Engineer: The starting design is a nanobody against the large ribosomal subunit protein uL14 of Methanococcus vannielii.

Target: MKGLGSTIVRSLPNGARLVCADNTGAKELEVIAVKNYSGTVRRLPSAGVGQIVFVSVKKGTPEMRKQVLPAIIIRQKKEYKRADGTRVKFEDNAAVIVTPEGTPKGSDIKGPVSKEAAERWPGVSRLAKIIH

Starting design: EVQLVESGGGVVQPGGSLRLSCAASGFTIRDFFLYWYRQAAGIERELIASITNRGTANYVDSVKGRFTISRDNSENTMYLQMNSLRAEDTGLYYCAAYEIRGGTLRGYWGQGTLVTVSS

The predicted pose of the binder on its target:
Amino acid sequence: MKGLGSTIVRSLPNGARLVCADNTGAKELEVIAVKNYSGTVRRLPSAGVGQIVFVSVKKGTPEMRKQVLPAIIIRQKKEYKRADGTRVKFEDNAAVIVTPEGTPKGSDIKGPVSKEAAERWPGVSRLAKIIH
Amino acid sequence: EVQLVESGGGVVQPGGSLRLSCAASGFTIRDFFLYWYRQAAGIERELIASITNRGTANYVDSVKGRFTISRDNSENTMYLQMNSLRAEDTGLYYCAAYEIRGGTLRGYWGQGTLVTVSS
Repeated sequence: MKGLGSTIVRSLPNGARLVCADNTGAKELEVIAVKNYSGTVRRLPSAGVGQIVFVSVKKGTPEMRKQVLPAIIIRQKKEYKRADGTRVKFEDNAAVIVTPEGTPKGSDIKGPVSKEAAERWPGVSRLAKIIH
Repeated sequence: EVQLVESGGGVVQPGGSLRLSCAASGFTIRDFFLYWYRQAAGIERELIASITNRGTANYVDSVKGRFTISRDNSENTMYLQMNSLRAEDTGLYYCAAYEIRGGTLRGYWGQGTLVTVSS
């Protein structure tokens, strides 16, 4: 989360289900790899808005189902605090699938995109209609 | 120099088998998620199989039961065993390797190997 100015509560461990907010044909995703766990303190790896994770497509079109792809988390239900003291939460946990180059695979994003995801990922920002 | 090089493509009759290899050089595949894609003429490249860094494989429905993806980290190579081949399996087969490390996506592609299934 370097450079974002927010204190993200990382609430999405391996196994967490996410709404797919793009138009790739994927509808529901499962987090399968969160690799940024560090330090000597034992804790389960988890992710939050603005992070890229590997996901498995659990529901969607036949072409998309069972694919394991990178995705950027754009919304999270778990409240977090921004540098200005504002507290933010979203109605769902949502992500968009990206290409190997880190740009959105789809051409459209449904619903709001967190400021943290938009600032970190220009491709997400370009497709976002509403940034909160 | 980072490379992924596919091999094992060729011409085969329907019902036949081929084994594709994807050899990596310039990096180790151990922490990477590995993928086979195929591209038929005039169609976008489609994912057909994946295998995680822990060895869990996944397949699209059209190849499930016929194709087996595997990895051998000690040989730095991934494989695709293709059985019961059909004309619809014809295409250029690419391997890919992705890793998320420090919040950064690293991805590499091979140049592809041609598989032709024809009677």

How does it sit?

Analyst: Every structure and change in binding here is computed, not measured. Numbering runs sequentially along each chain. Binder F33 in CDR1 and Y98, I100 and L105 in CDR3 cover a hydrophobic strand surface that includes target I52, F54, V68 and P70. Binder Y35 hydrogen-bonds to the backbone of target V68, and the backbone of binder G103 to target R120. Framework residues L47, D61 and W109 meet target Q67, K66 and P100, respectively.

Engineer: The first step is R to Y at position 106, a CDR3 residue with no steady target contact. Verdict?

Analyst: Slightly beneficial, by prediction, so Y106 enters the working design. The tyrosine finds no steady partner either, so contacts don't explain the gain.

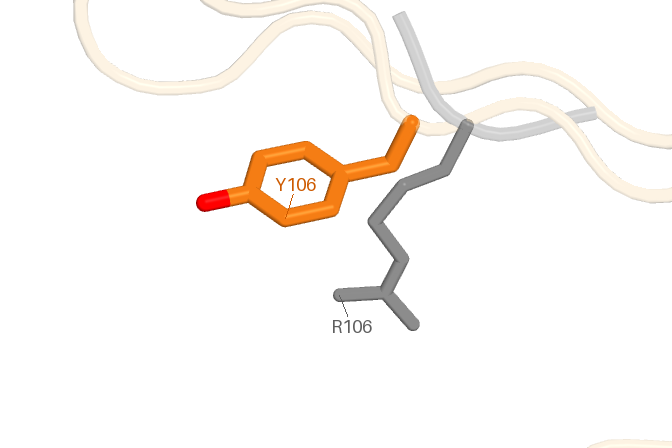
R to Y at position 106, old side chain gray and new orange, with no target residue (blue in close-ups) near enough to draw. Dashes in these pictures mark polar contacts in a single prediction; some don't hold up in repeat predictions, and the text doesn't count them.

Engineer: After G to N at position 103, whose backbone bonds to target R120, how well does the nanobody bind?

Analyst: Probably about as well as before, the prediction says, so glycine stays. The asparagine hydrogen-bonds to target Q51 and rests against R120, but the pose shifts. Contacts gained with target A33, K35 and V68 may be offset by those lost with P70 and E101.

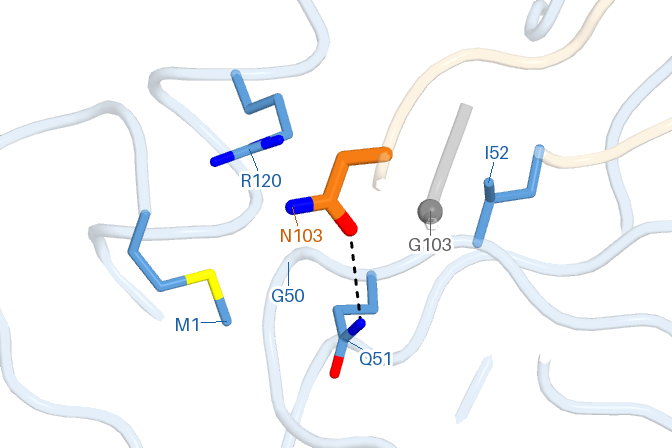
G to N at position 103, with target G50, Q51, I52 and R120.

Engineer: Now Y to L at position 98, G to N at 103 and T to I at 104. Y98 lies against target F54, P70 and P100, while G103 bonds to target R120 and T104 grazes it. Is affinity expected to increase?

Analyst: No; a large decrease is expected. No reliable pose emerges, and the loss can't be assigned to one substitution.

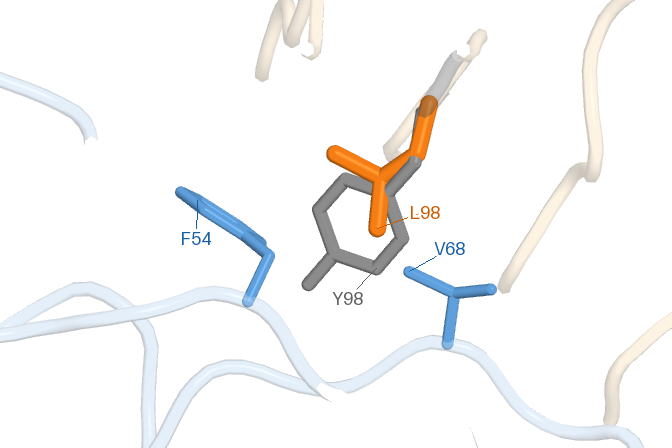
Y to L at position 98, overlaid on the new pose, with target F54 and V68.

Engineer: Take F to V at position 33, N to Y at 58 in CDR2 and G to W at 103. F33 contacts target V34, F54 and V68, N58 brushes target K66, and G103 bonds to target R120. Verdict?

Analyst: Predicted to be detrimental, with an uncertain pose. Valine may cover too little of the hydrophobic patch, or either new ring may crowd the interface.

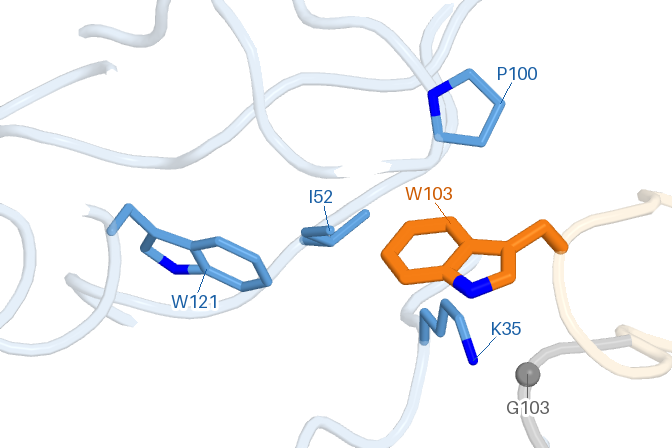
G to W at position 103, overlaid on the new pose, with target K35, I52, P100 and W121.

Engineer: After E to W at position 99, a CDR3 residue that only skims target F54, how well does it bind?

Analyst: Less well than the working design, by prediction. The binder can't be placed with confidence; perhaps the indole is too bulky here.

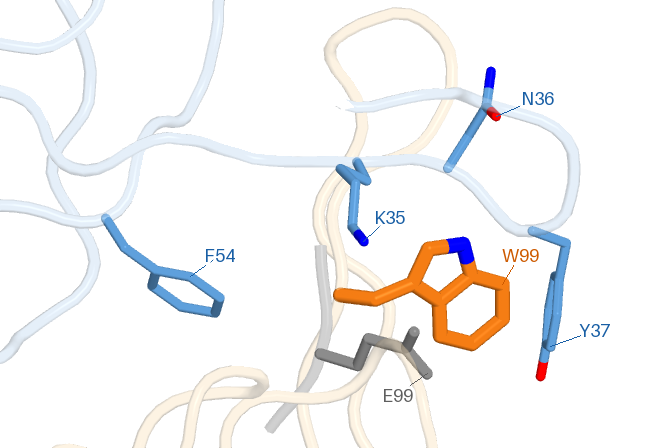
E to W at position 99, with target K35, N36, Y37 and F54.

Engineer: Next are T to F at position 52 in CDR2 and G to Q at 103. T52 has no lasting contact, and G103 has its bond to target R120. Should affinity rise?

Analyst: No; a decrease is expected. Both substitutions add bulk, but without a dependable pose the cause stays open.

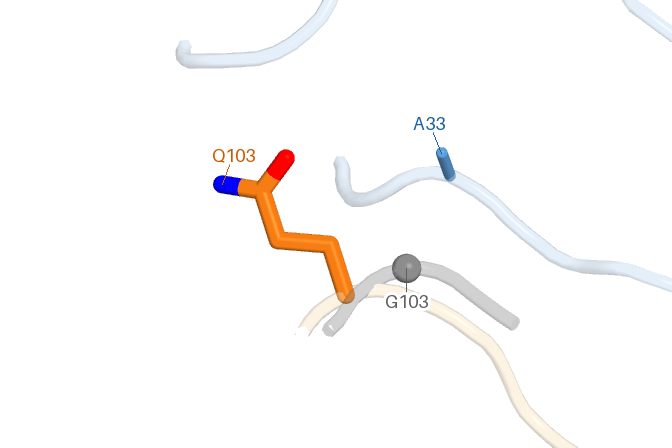
G to Q at position 103, overlaid on the new pose, with target A33.

Engineer: Verdict on Y to F at position 98, where the ring meets target F54, P70 and P100?

Analyst: Detrimental in the prediction. Only a hydroxyl is removed, yet the pose becomes uncertain, leaving no contacts to explain why.

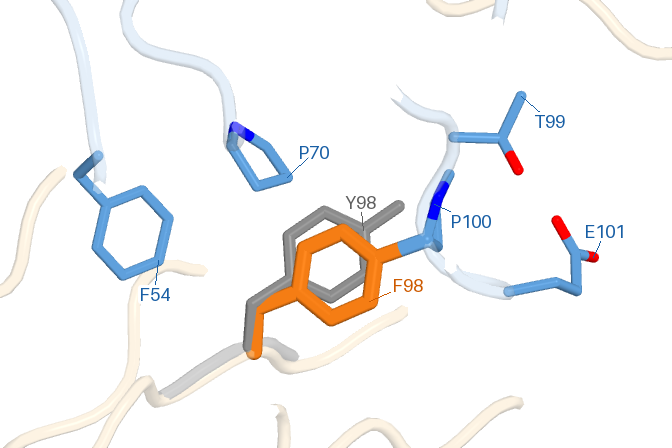
Y to F at position 98, with target F54, P70, P100 and E101.

Engineer: Consider F to G at position 33, Y to M at 35 and T to W at 104. F33 covers target V34, F54 and V68, Y35 bonds to that V68's backbone, and T104 grazes target R120. How well does it bind afterwards?

Analyst: Far less well, as modelled, with no settled pose. Removing both CDR1 rings plausibly strips away packing and a hydrogen bond, though the tryptophan could contribute.

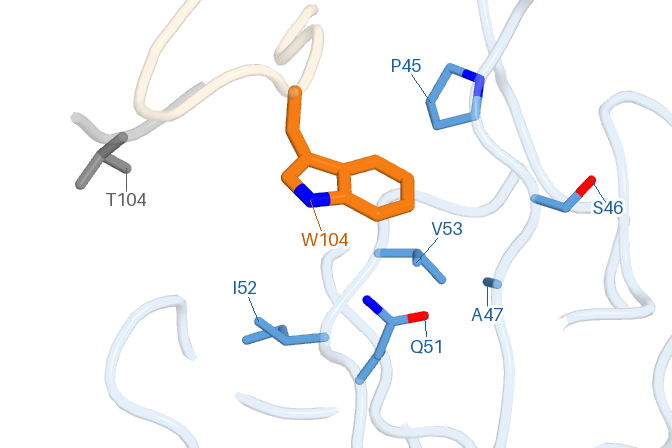
T to W at position 104, overlaid on the new pose, with target P45, Q51, I52 and V53.

Engineer: This step pairs G to D at position 102 with G to N at 103. G102 has no steady partner, and G103 bonds to target R120. Is higher affinity expected?

Analyst: Yes, an increase is expected, and both join the working design. N103 keeps the bond to target R120, lies against Q51 and hydrogen-bonds to the backbones of G50 and I52, although binder W109 loses a bond to target E101. D102 makes no steady contact. Since asparagine alone was neutral, the aspartate may help by shaping the loop.

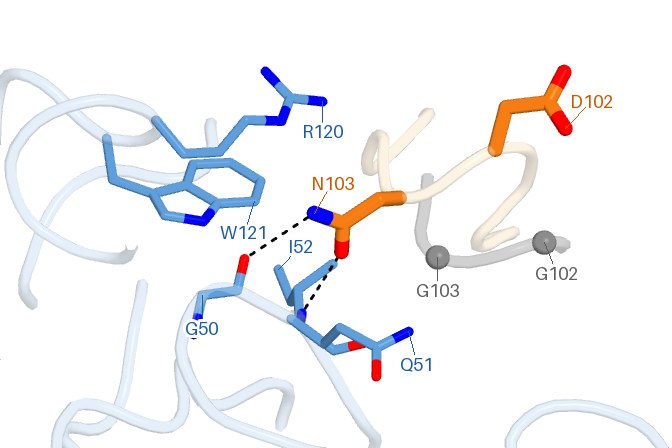
G to D at position 102 and G to N at 103, with target G50, Q51, I52 and R120.

Engineer: Verdict on N to G at position 103, which removes the side chain touching target G50, Q51 and I52?

Analyst: Computed to be detrimental. Glycine retains only the bond to target R120, and new contacts elsewhere with target K35 and Y37 apparently don't compensate. This isolates N103 as useful alongside D102, and it stays.

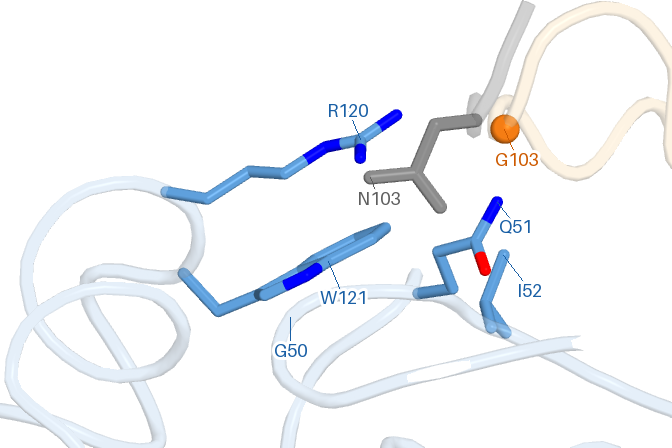
N to G at position 103, with target G50, Q51, I52 and R120.

Engineer: Now Y to L at position 35 and I to F at 100. Y35 bonds to and rests on target V68, and I100 sits on target I52, V53 and F54. How does binding fare?

Analyst: The prediction is far poorer, with no trustworthy pose. Leucine's side chain can't make the hydrogen bond, and phenylalanine may fit badly; either could be responsible.

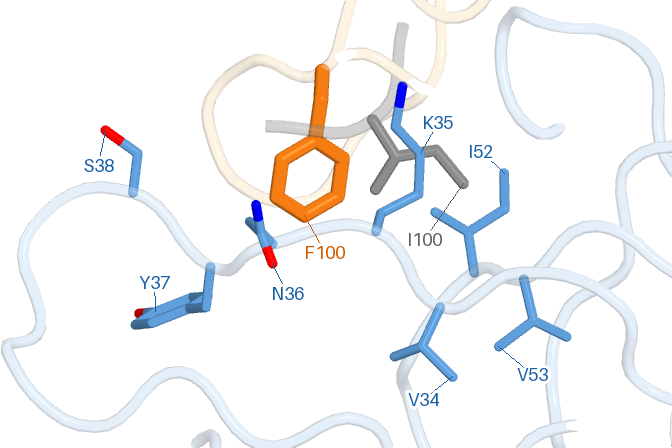
I to F at position 100, with target V34, K35, I52 and V53.

Engineer: Take Y to L at position 98, D to R at 102 and N to D at 103. Y98 contacts target F54, P70 and P100, D102 nothing steadily, and N103 target G50, Q51, I52 and R120. Is affinity expected to improve?

Analyst: No; a large drop is expected, and the pose is unresolved. Aspartate lacks asparagine's hydrogen-bond donor, one possible cause among three changes.

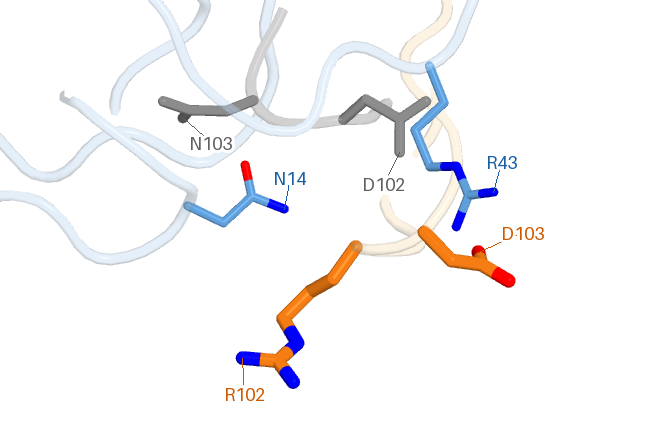
D to R at position 102 and N to D at 103, overlaid on the new pose, with target N14 and R43.

Engineer: Verdict on I to Y at position 100, over target I52, V53 and F54?

Analyst: Strongly detrimental, by prediction, with no clear placement. This substitution stands alone, suggesting that the site suits a compact aliphatic side chain better than a large ring.

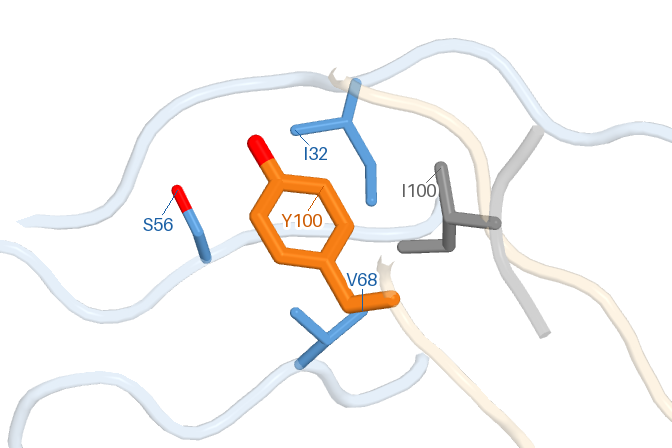
I to Y at position 100, overlaid on the new pose, with target I32, S56 and V68.

Engineer: Next, F to L at position 33 and N to L at 103. F33 now touches target I32, F54 and V68, and N103 bonds to target G50, I52 and R120. How well does this bind?

Analyst: Much less well is the expectation, and the pose is in doubt. Leucine offers neither the ring's broad face nor the amide's hydrogen bonds, so both losses may matter.

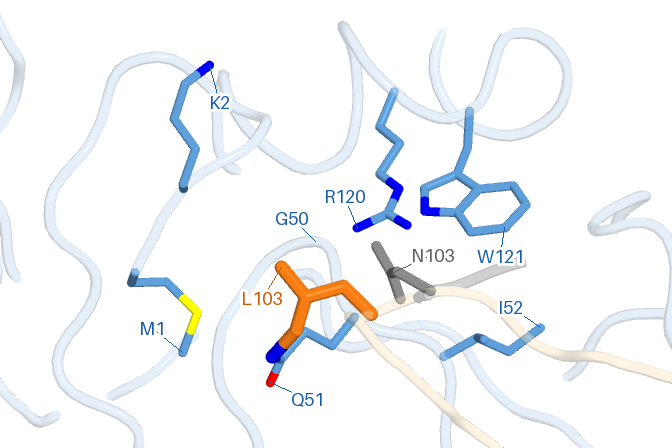
N to L at position 103, with target G50, Q51, I52 and R120.

Engineer: Consider Y to L at position 98, E to Q at 99 and N to D at 103. Y98 meets target F54, P70 and P100, E99 has no steady contact, and N103 bonds to target G50, I52 and R120. Should affinity increase?

Analyst: No; a large decrease is expected, without a reliable pose. Losing the amide at 103 may again contribute, but it isn't isolated.

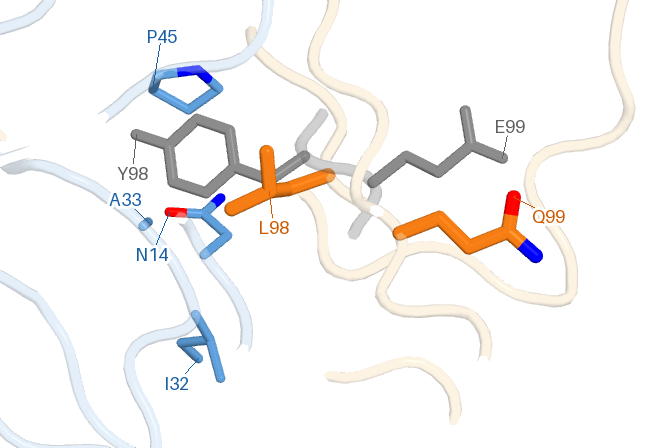
Y to L at position 98 and E to Q at 99, overlaid on the new pose, with target N14, I32, A33 and P45.

Engineer: Now N to D at position 53 in CDR2, Y to L at 98 and E to I at 99. Y98 meets target F54, P70 and P100, and the others have no steady partners. Verdict?

Analyst: Predicted to be strongly beneficial, and all three enter the working design. D53 forms a salt bridge with target K35, L98 keeps the tyrosine's three partners, and I99 brushes target F54. Binder W109 regains its bond to target E101. A charge pair beside a more hydrophobic core may explain the gain, though no substitution earns the credit alone. L98 also appeared in three large predicted losses, so its companions evidently matter.

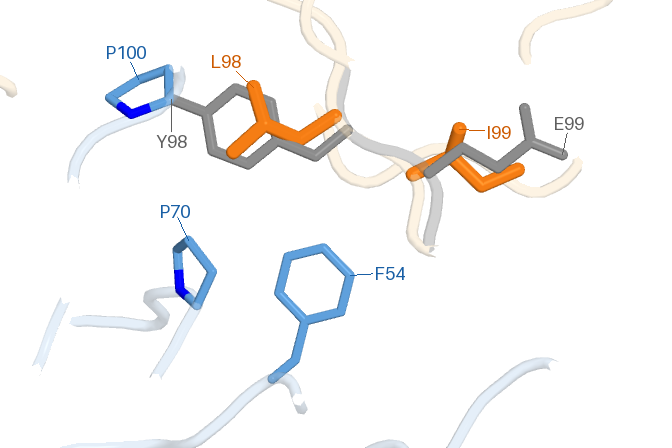
Y to L at position 98 and E to I at 99, with target F54, P70 and P100.

Engineer: After L to F at position 98, where leucine touches target F54, P70 and P100, how well does it bind?

Analyst: Probably less well, as computed. The ring keeps target F54 and P100 but misses P70. Binder Y37 also loses target P100, and binder W109 its bond to E101. Phenylalanine now trails both tyrosine and leucine, suggesting that fit matters beyond hydrophobicity.

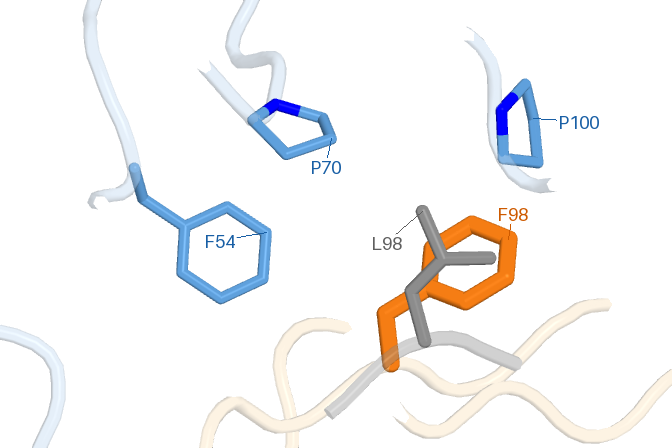
L to F at position 98, with target F54, P70 and P100.

Engineer: Take N to L at position 58, I to N at 99 and N to H at 103. N58 rests on target K66, I99 skims target F54, and N103 bonds to target G50, I52 and R120. Is an affinity gain expected?

Analyst: No; a large loss is expected, with no convincing pose. Histidine may not reproduce the asparagine's bonds, though the other changes could also hurt.

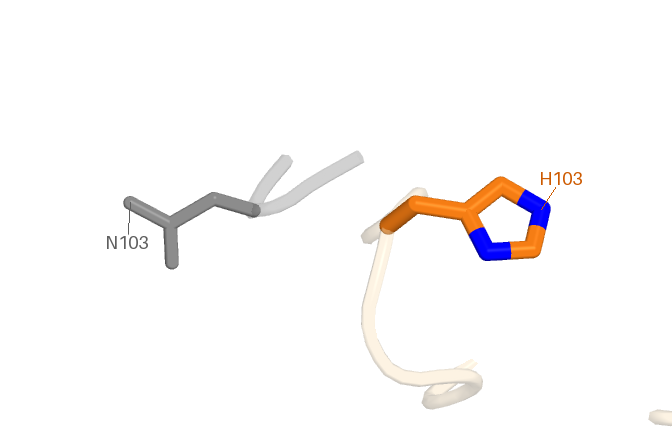
N to H at position 103, overlaid on the new pose, with no target residue near enough to draw.

Engineer: Verdict on T to V at position 104, which lightly touches target I52 and R120?

Analyst: Neutral by prediction, so threonine stays. The similarly shaped valine grazes the same residues, suggesting that the hydroxyl contributes little.

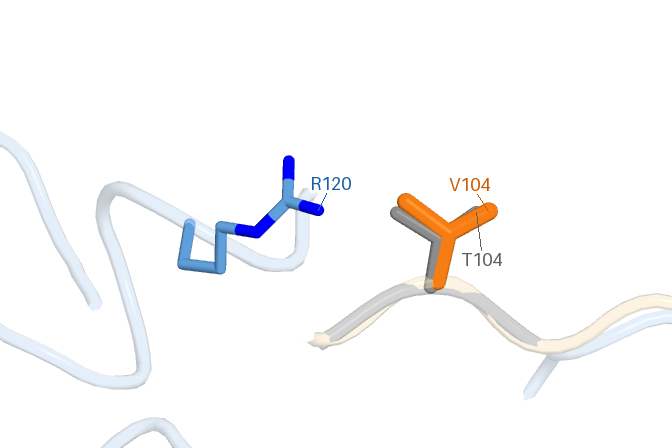
T to V at position 104, with target R120.

Engineer: Which design is best overall?

Analyst: The one carrying D53, L98, I99, D102, N103 and Y106. It is predicted to bind far better than the start, with a confidently modelled interface.

Final design: EVQLVESGGGVVQPGGSLRLSCAASGFTIRDFFLYWYRQAAGIERELIASITDRGTANYVDSVKGRFTISRDNSENTMYLQMNSLRAEDTGLYYCAALIIRDNTLYGYWGQGTLVTVSS

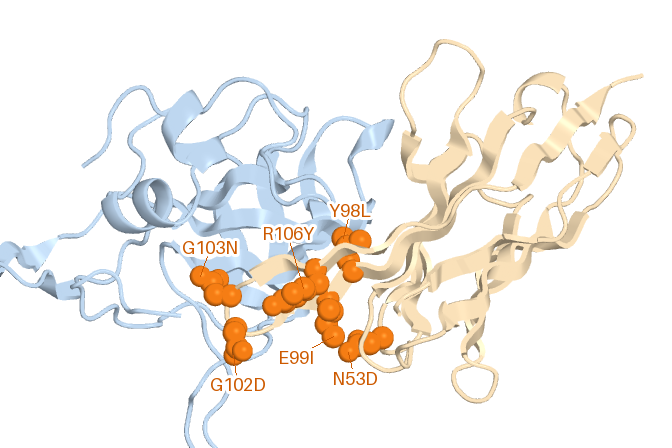
The whole final complex, target pale blue and binder pale orange, with side chains that differ from the start as orange spheres.

Engineer: What does this target want from a binder?

Analyst: The predictions favor close hydrophobic cover of target I52, F54, V68, P70 and P100, supplied by binder F33, L98, I100, L105 and W109. Around that core they favor specific polar partners: Y35 for the backbone of target V68, an acid at 53 for target K35, and N103, accompanied by D102, for the backbones of target G50 and I52. The support for D53, L98 and I99 comes as a set.

They disfavor phenylalanine at 98, tryptophan at 99 and tyrosine at 100, as well as giving up the amide at 103. Shrinking F33 or Y35 also looks unfavorable, though that evidence comes only from combined substitutions.